# Nanobody design notes: a STAS/SEC14 domain protein from Flavobacteriaceae

The target is a STAS/SEC14 domain-containing protein from Flavobacteriaceae, and the chain shown may be only one domain of it. The binder is a nanobody, a single antibody domain that reaches its target mainly through three loops, CDR1, CDR2 and CDR3. Residues are numbered sequentially along each chain as shown, not by an antibody scheme.

Target sequence: MPNKIEHTVYPEYIEITMYGTILPSVEKAEALQRWSKILDLCKKENRKKVLAVSHFEGVYQIDTSFNLVENAGKLGWDHSYKLALVVEDKERFLRLMFIETAMIQYGYEMKLFDKKRAAIKWLLE

Starting binder sequence: QVQLQESGGGLVQAGGSLRLSCAASGNTSSIYLTGWYRQAPGKERELVASIFSDGVTSYADSVKGRFTISRDNAKNTVYLQMNSLKPEDTAVYYCAAFALVPSPDGLRPNYSVLYWGQGTQVTVSS

Folding the sequences together gives this model.
Amino acid sequence: MPNKIEHTVYPEYIEITMYGTILPSVEKAEALQRWSKILDLCKKENRKKVLAVSHFEGVYQIDTSFNLVENAGKLGWDHSYKLALVVEDKERFLRLMFIETAMIQYGYEMKLFDKKRAAIKWLLE
Amino acid sequence: QVQLQESGGGLVQAGGSLRLSCAASGNTSSIYLTGWYRQAPGKERELVASIFSDGVTSYADSVKGRFTISRDNAKNTVYLQMNSLKPEDTAVYYCAAFALVPSPDGLRPNYSVLYWGQGTQVTVSS
Repeated sequence: MPNKIEHTVYPEYIEITMYGTILPSVEKAEALQRWSKILDLCKKENRKKVLAVSHFEGVYQIDTSFNLVENAGKLGWDHSYKLALVVEDKERFLRLMFIETAMIQYGYEMKLFDKKRAAIKWLLE
Repeated sequence: QVQLQESGGGLVQAGGSLRLSCAASGNTSSIYLTGWYRQAPGKERELVASIFSDGVTSYADSVKGRFTISRDNAKNTVYLQMNSLKPEDTAVYYCAAFALVPSPDGLRPNYSVLYWGQGTQVTVSS
């Protein structure tokens, strides 16, 4: 399944839905490119509250995830953004839990959810 | 709660090796990810290597091929084998553990909490 990003703009937030398959040989470059595109959409639509719904097959290697966190500022993700990431698959959710803690450690506002409704509730608090 | 104790730091010549140990105690079954961070004088703390409880590992580009992270579940201890050491590796090395705890707010099943060790100094002389 090819990588795809869809978006919907709401009055208070932008919803980004992500589809695709993680390919280990290129996953760092793919991740940086995809999140750069997401940030471009957020800027274009003037939304700083972001609901990201992940339907990716597979899980990034942990160093790919840390590389994203370490480079978030360089991609344009500043501390005014609020990110809710939805991962409905239980195994992938548990594998990705550390990202929230790592993002908070760098001063970013981010939380991981397994259900979209809970994510929206938190995002709009 | 989780307590972490690092050991194995010291002074070594460039090209040498050291093995750091991170012994965990307390609620060690809640730990799902352990990492080694380092902080050189005047720099931000950076992740060096990490290991999931299922054995999946990861390394910073600056240490790939030189450092190896491993785990001994019987001893609740994570190791960092550091080979081909360079002066740039000089830093305080910290063990960090990510632990799962039940979510207090009911919006999701789990929370992740981060615990730190006290740090151990590694000095690589030229």

The site on the target is mostly helical and largely greasy. I62, F66, F93, M97 and F98 supply hydrophobic surface, while R95, E100 and T101 add charge and polarity. Strand residues K111 and L112 and loop residue D114 lie at one side.

In the starting design, binder L33 (CDR1) and F52 (CDR2) cover target I62, and binder F98 (CDR3) sits against target F66, F98 and T101. Binder D54 pairs its charge with target R95, and binder R108 does the same with target E100. Binder S112 sits by target M97 and T101.

All structures and outcomes here are computed, not measured: each effect on binding is read from how a structure prediction model scores the interface. Each design below changes the working design, meaning the best one so far.

1. The first replacement is S112->G, in CDR3. S112 packs against target M97 and makes two hydrogen bonds to target T101, one from its backbone and one from its side chain. The modelled interface deteriorates severely, and the working design stays as it was. The model no longer places the binder with confidence, so there are no new contacts to read. Glycine has no side chain and makes the loop more flexible, which probably costs both contact and order here.

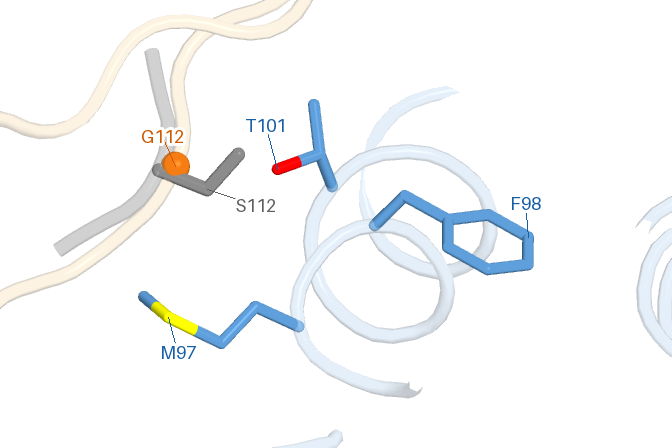
Close-up of S112->G with target residues M97, F98 and T101; the old side chain is gray, the new one orange and the target's residues blue. Each close-up shows one of several predicted models, with close polar atoms joined by dashes; only those that persist from model to model count as bonds in the text.

2. Next comes Y59->W, at the end of CDR2. Y59 lies near target D63 but makes only marginal contact with it. The change is predicted to leave affinity about where it was, so the working design is kept. W59 is just as loosely placed near D63, while binder L107, over in CDR3, picks up a contact with target F113. Exchanging one large aromatic for another at the edge of the interface probably changes little.

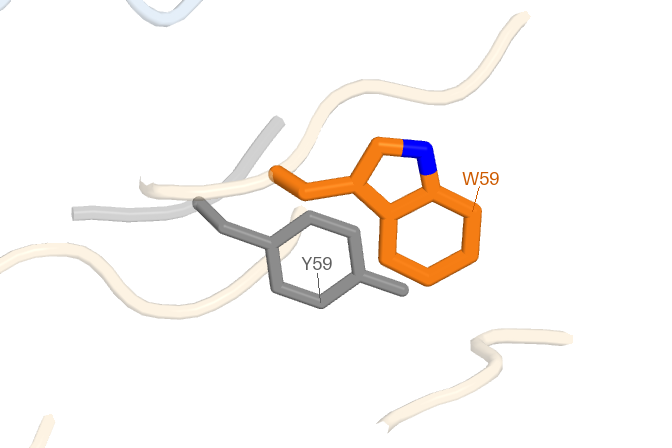
Close-up of Y59->W, with no target residue close enough to be drawn.

3. This design carries two replacements, L33->Y in CDR1 and F98->E in CDR3. L33 packs on target I62 and F98, and binder F98 packs on target F66, F98 and T101. The pair is expected to reduce affinity greatly, and neither change is carried forward. No reliable arrangement remains to show what Y33 or E98 would touch. A negative charge in place of an aromatic ring suits this greasy surface poorly, but the two changes came together and their shares cannot be separated.

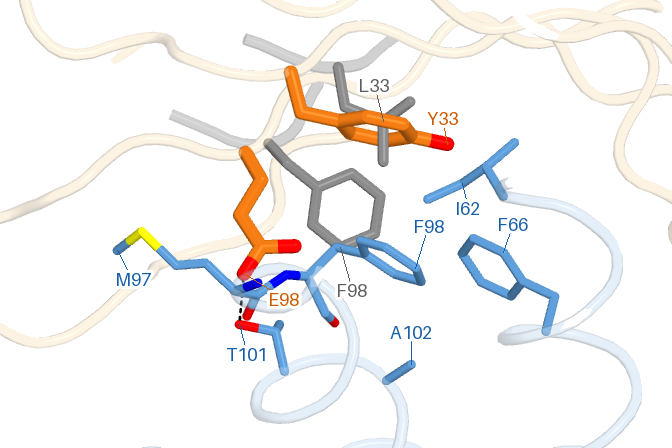
Close-up of L33->Y and F98->E with target residues I62, F66, M97, F98, T101 and A102.

4. Two replacements again: D54->Q in CDR2 and P109->D in CDR3. D54 forms a salt bridge with target R95, and P109 packs on target F93 and D114. By the model, this design is far less likely to bind, and the working design stands. The predicted pose is too uncertain to give contacts for either new residue. Q54 cannot offer R95 a charge, and D109 would bring a negative charge towards D114; either could hurt, and the result does not say which matters more.

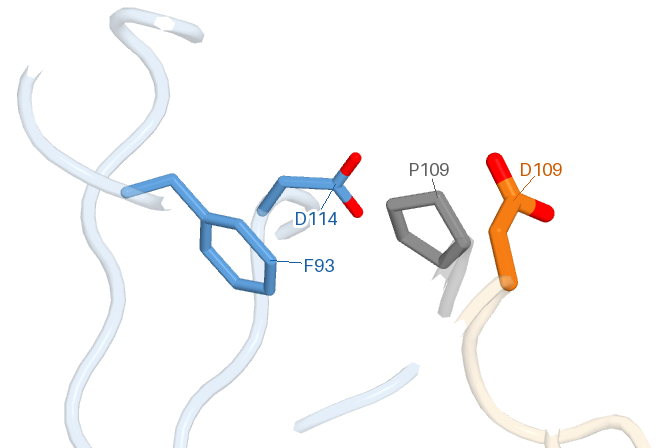
Close-up of P109->D with target residues F93 and D114.

5. The replacement here is F52->T, in CDR2. F52 lies over target I62 and R95. The design is predicted to bind much more weakly, and F52 is retained. With no dependable pose, the contacts of T52 are unknown. Threonine is smaller and lacks the aromatic ring, so a loss of packing surface is the likely reason.

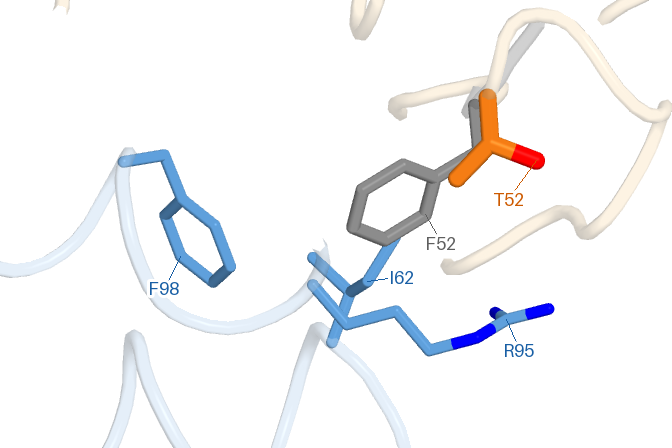
Close-up of F52->T with target residues I62, R95 and F98.

6. V101->P changes a CDR3 residue that has no lasting contact with the target. Even so, the modelled interface deteriorates, and V101 stays. P101 makes no steady contact either; the differences lie further along the loop. Binder R108 loses its salt bridge with target E100 and its hydrogen bond to the backbone of L112, and binder S112 loses its packing on M97, while binder Y111 now packs on target K111. Proline restricts the backbone, so it may have shifted the loop.

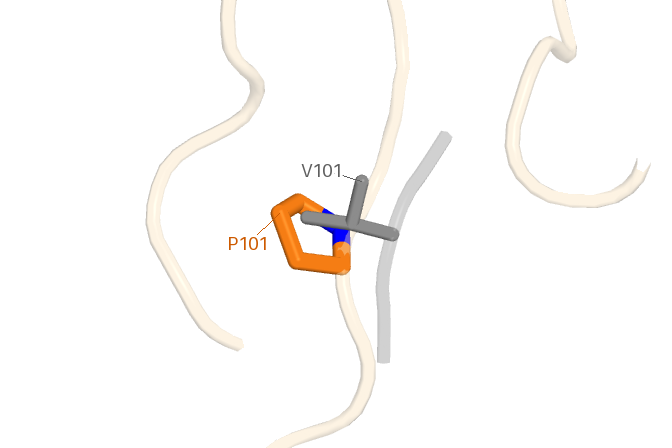
Close-up of V101->P, with no target residue close enough to be drawn.

7. S112 is replaced again, this time by glutamine: S112->Q. The serine still has its packing on target M97 and its two hydrogen bonds to T101. This design is expected to be a much weaker binder, and serine remains in the working design. The model offers no trustworthy placement for Q112. Glutamine is polar like serine but considerably longer, so lack of room is a plausible cause.

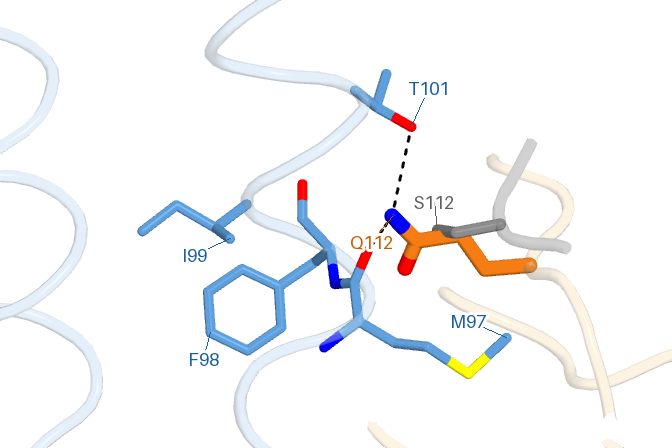
Close-up of S112->Q with target residues M97, F98, I99 and T101.

8. Y111->H, also in CDR3, replaces a tyrosine whose side chain hydrogen-bonds to target K111. The design is predicted to bind more tightly and becomes the new working design, with H111 carried forward. H111 gives up that hydrogen bond and sits only loosely near target M97 and E100. Nearby, binder L107 gains a contact with F113 and P109 loses one with F93. These contacts do not explain the gain.

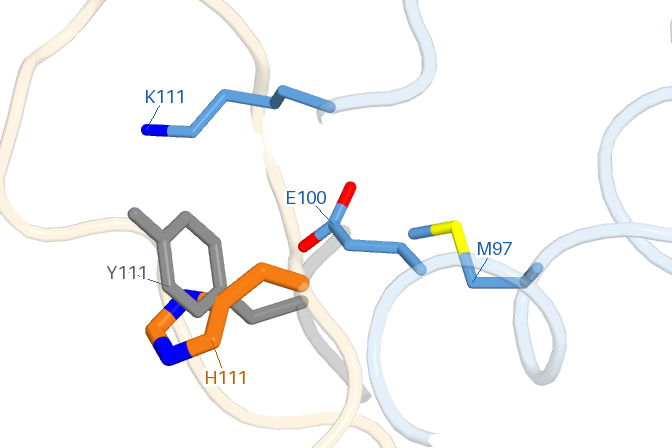
Close-up of Y111->H with target residues M97, E100 and K111.

9. N110->A acts on the neighbouring CDR3 position, where N110 comes only marginally close to target M97. The modelled interface improves, and A110 joins H111 in the working design. A110 lies loosely near target F93, L94 and M97. Binder R108 and P109 now both pack on F93, and P109 also on D114, while L107 lets go of F113, K121 and W122. Removing a polar side chain from mostly greasy surroundings is a likely benefit.

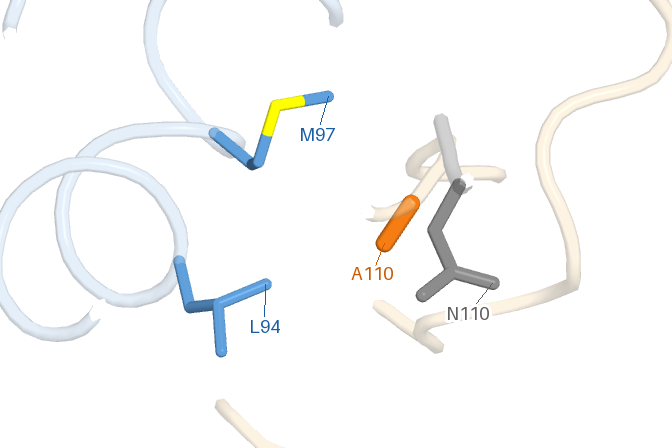
Close-up of N110->A with target residues L94 and M97.

10. Two replacements are made together, F52->Y in CDR2 and L107->D in CDR3. In the working design F52 packs on target I62, R95 and F98, while L107 is only loosely near D114 and A118. The combination is expected to enhance affinity, and both changes are carried forward. Y52 still packs on I62 and R95 and adds a side-chain hydrogen bond to the backbone of R95; D107 forms a salt bridge with target K111. Both new interactions are chemically sensible, but nothing here shows how much each contributes.

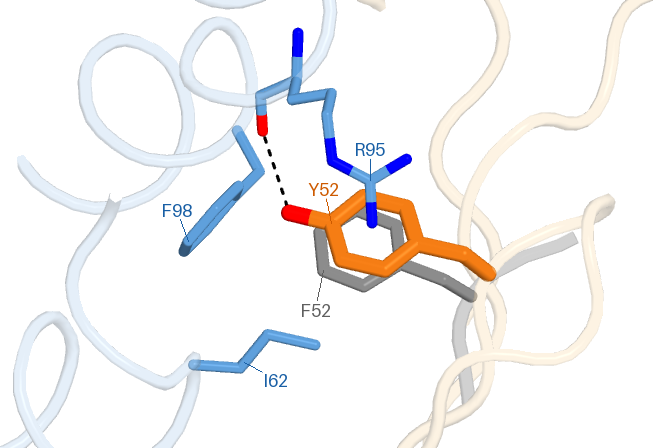
Close-up of F52->Y with target residues I62, R95 and F98.

11. R108->K keeps the positive charge in CDR3. R108 packs on target F93 and K111, forms a salt bridge with E100 and hydrogen-bonds to the backbone of L112. The design is predicted to bind more weakly, so R108 stays. Yet K108 keeps all of those contacts, and binder D107 even gains one with F113. The contact list therefore does not account for the loss; arginine's larger charged group may simply suit the spot better.

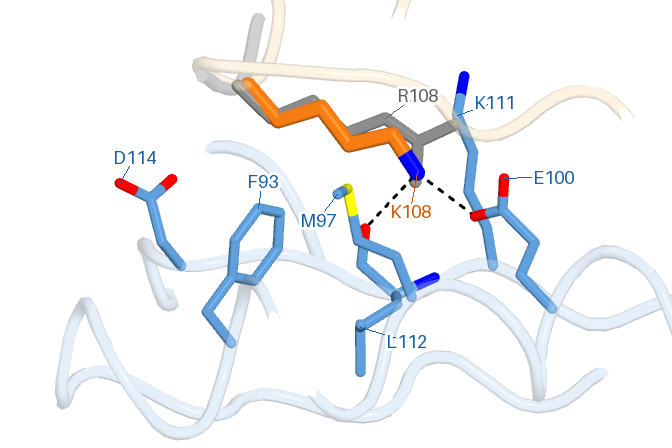
Close-up of R108->K with target residues F93, M97, E100, K111, L112 and D114.

12. T57->K puts a positive charge in CDR2, where T57 has no lasting contact with the target. Predicted affinity is essentially unchanged, and the working design is not updated. K57 makes no steady contact either. The position probably lies too far from the target for its side chain to matter much.

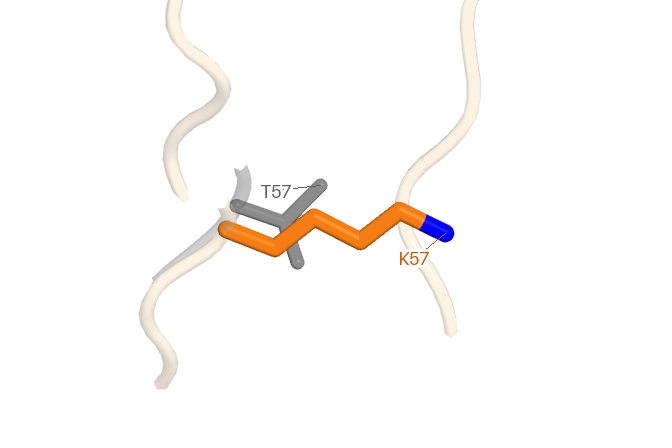
Close-up of T57->K, with no target residue close enough to be drawn.

13. L33->R returns to CDR1, where L33 packs on target I62 and F98. By the model, this design is far less likely to bind, and leucine is kept. The pose is again too uncertain to show where R33 would go. A long, charged side chain is a poor match for the hydrophobic surface that leucine covers.

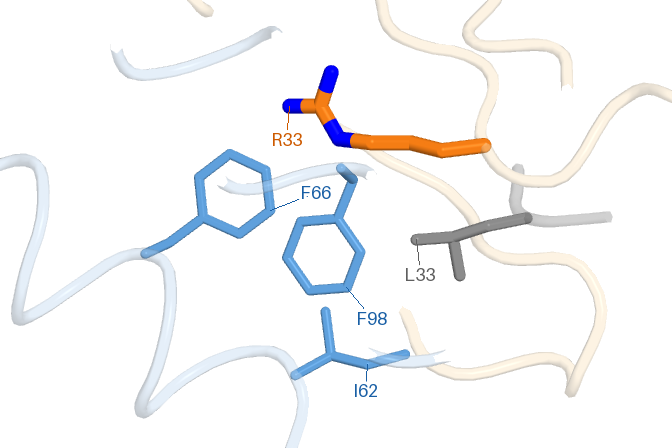
Close-up of L33->R with target residues I62, F66 and F98.

14. Here R108->K is combined with H111->Y, which restores the original tyrosine. R108 has the contacts described above, with F93, K111, E100 and L112, and H111 sits loosely near target M97 and E100. The modelled interface deteriorates, and neither change is kept. Y111 does regain a hydrogen bond to target K111 and packs on it, but K108 no longer packs on K111, and binder S50 and S58 lose their contacts with I62. Since R108->K also scores worse alone, the lysine is the likelier burden.

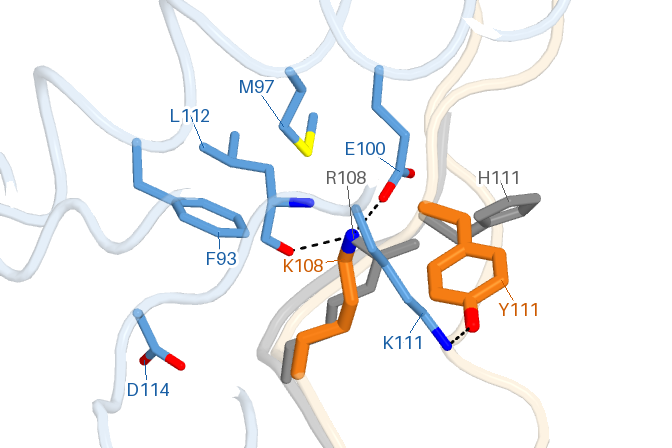
Close-up of R108->K and H111->Y with target residues F93, M97, E100, K111, L112 and D114.

15. H111->Y now comes with S112->A. H111 is still only near M97 and E100, while S112 packs on M97 and makes a backbone hydrogen bond to T101. The design is expected to bind about as well as the working design, which is retained. Y111 sits as loosely as the histidine did, and A112 keeps both of serine's contacts. Elsewhere, binder Y32 gains packing on R95 and S58 loses I62. With the local contacts preserved, an even result is reasonable.

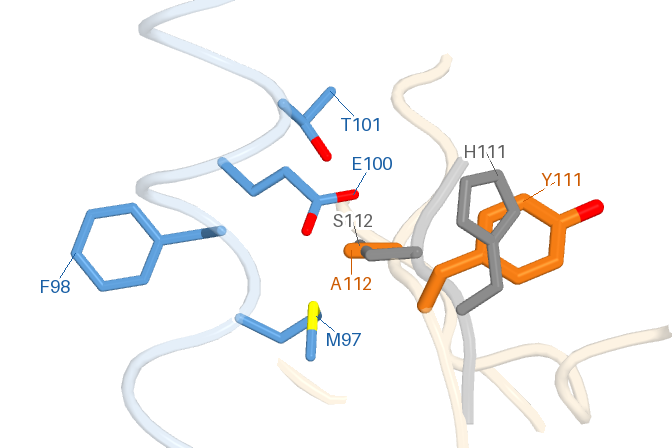
Close-up of H111->Y and S112->A with target residues M97, F98, E100 and T101.

16. S112->A is then made alone, with H111 left in place. S112 has the same packing on M97 and backbone hydrogen bond to T101. This time the design is expected to be a weaker binder, and S112 stays. A112 keeps the backbone hydrogen bond but loses the packing on M97, although binder Y32 gains contact with R95. The lost packing is the likely reason, and it fits the even result when A112 kept that contact.

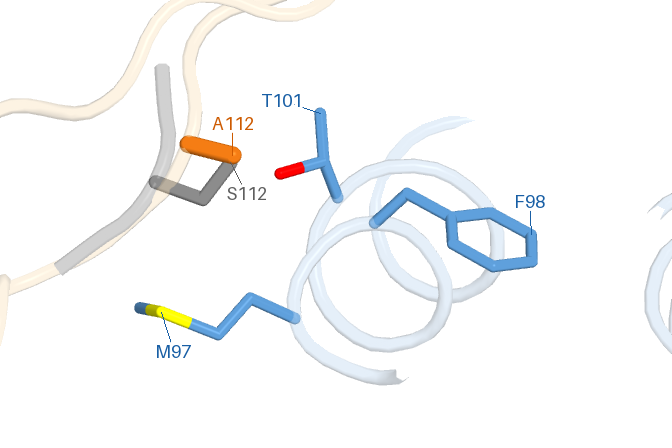
Close-up of S112->A with target residues M97, F98 and T101.

The best design overall is the one reached with F52->Y and L107->D, which also carries Y111->H and N110->A. It is predicted to bind far more tightly than the starting design, though the model is only moderately confident in its interface.

Final binder sequence: QVQLQESGGGLVQAGGSLRLSCAASGNTSSIYLTGWYRQAPGKERELVASIYSDGVTSYADSVKGRFTISRDNAKNTVYLQMNSLKPEDTAVYYCAAFALVPSPDGDRPAHSVLYWGQGTQVTVSS

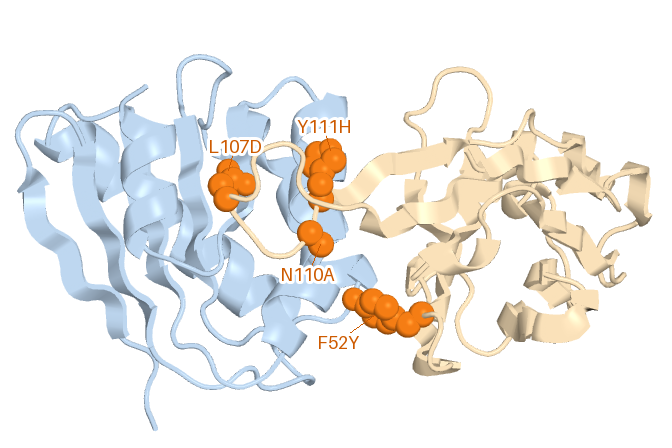
The whole final complex, with the target in pale blue, the binder in pale orange and the side chains that differ from the start as orange spheres.

What this target wants, as far as the predictions show, is a greasy centre framed by well-placed charges. They favor leucine at binder position 33, against target I62 and F98; arginine there is strongly disfavored, and tyrosine fails in company with F98->E. Phenylalanine at binder position 98 covers target F66 and F98, and an acid looks unwise, though it was never tested alone. Position 52 calls for an aromatic side chain: threonine does badly, while tyrosine belongs to a successful pair.

Charges should answer the target's own. An acid at position 54 faces R95 and one at 107 faces K111, though neither has been isolated. Arginine at 108, facing E100, is favored over lysine. Proline at 109 packs on F93, and the case against aspartate there is equally unisolated.

The end of CDR3 favors small side chains at two positions. Alanine suits 110. Serine is the safest choice at 112: glycine and glutamine are both strongly disfavored, and alanine is worse alone but neutral alongside Y111. Histidine at 111 helps in the early background, but that later neutral result leaves its advantage over tyrosine open. Proline at 101 is best avoided even though that residue does not touch the target, while the single changes tried at 57 and 59 make little difference.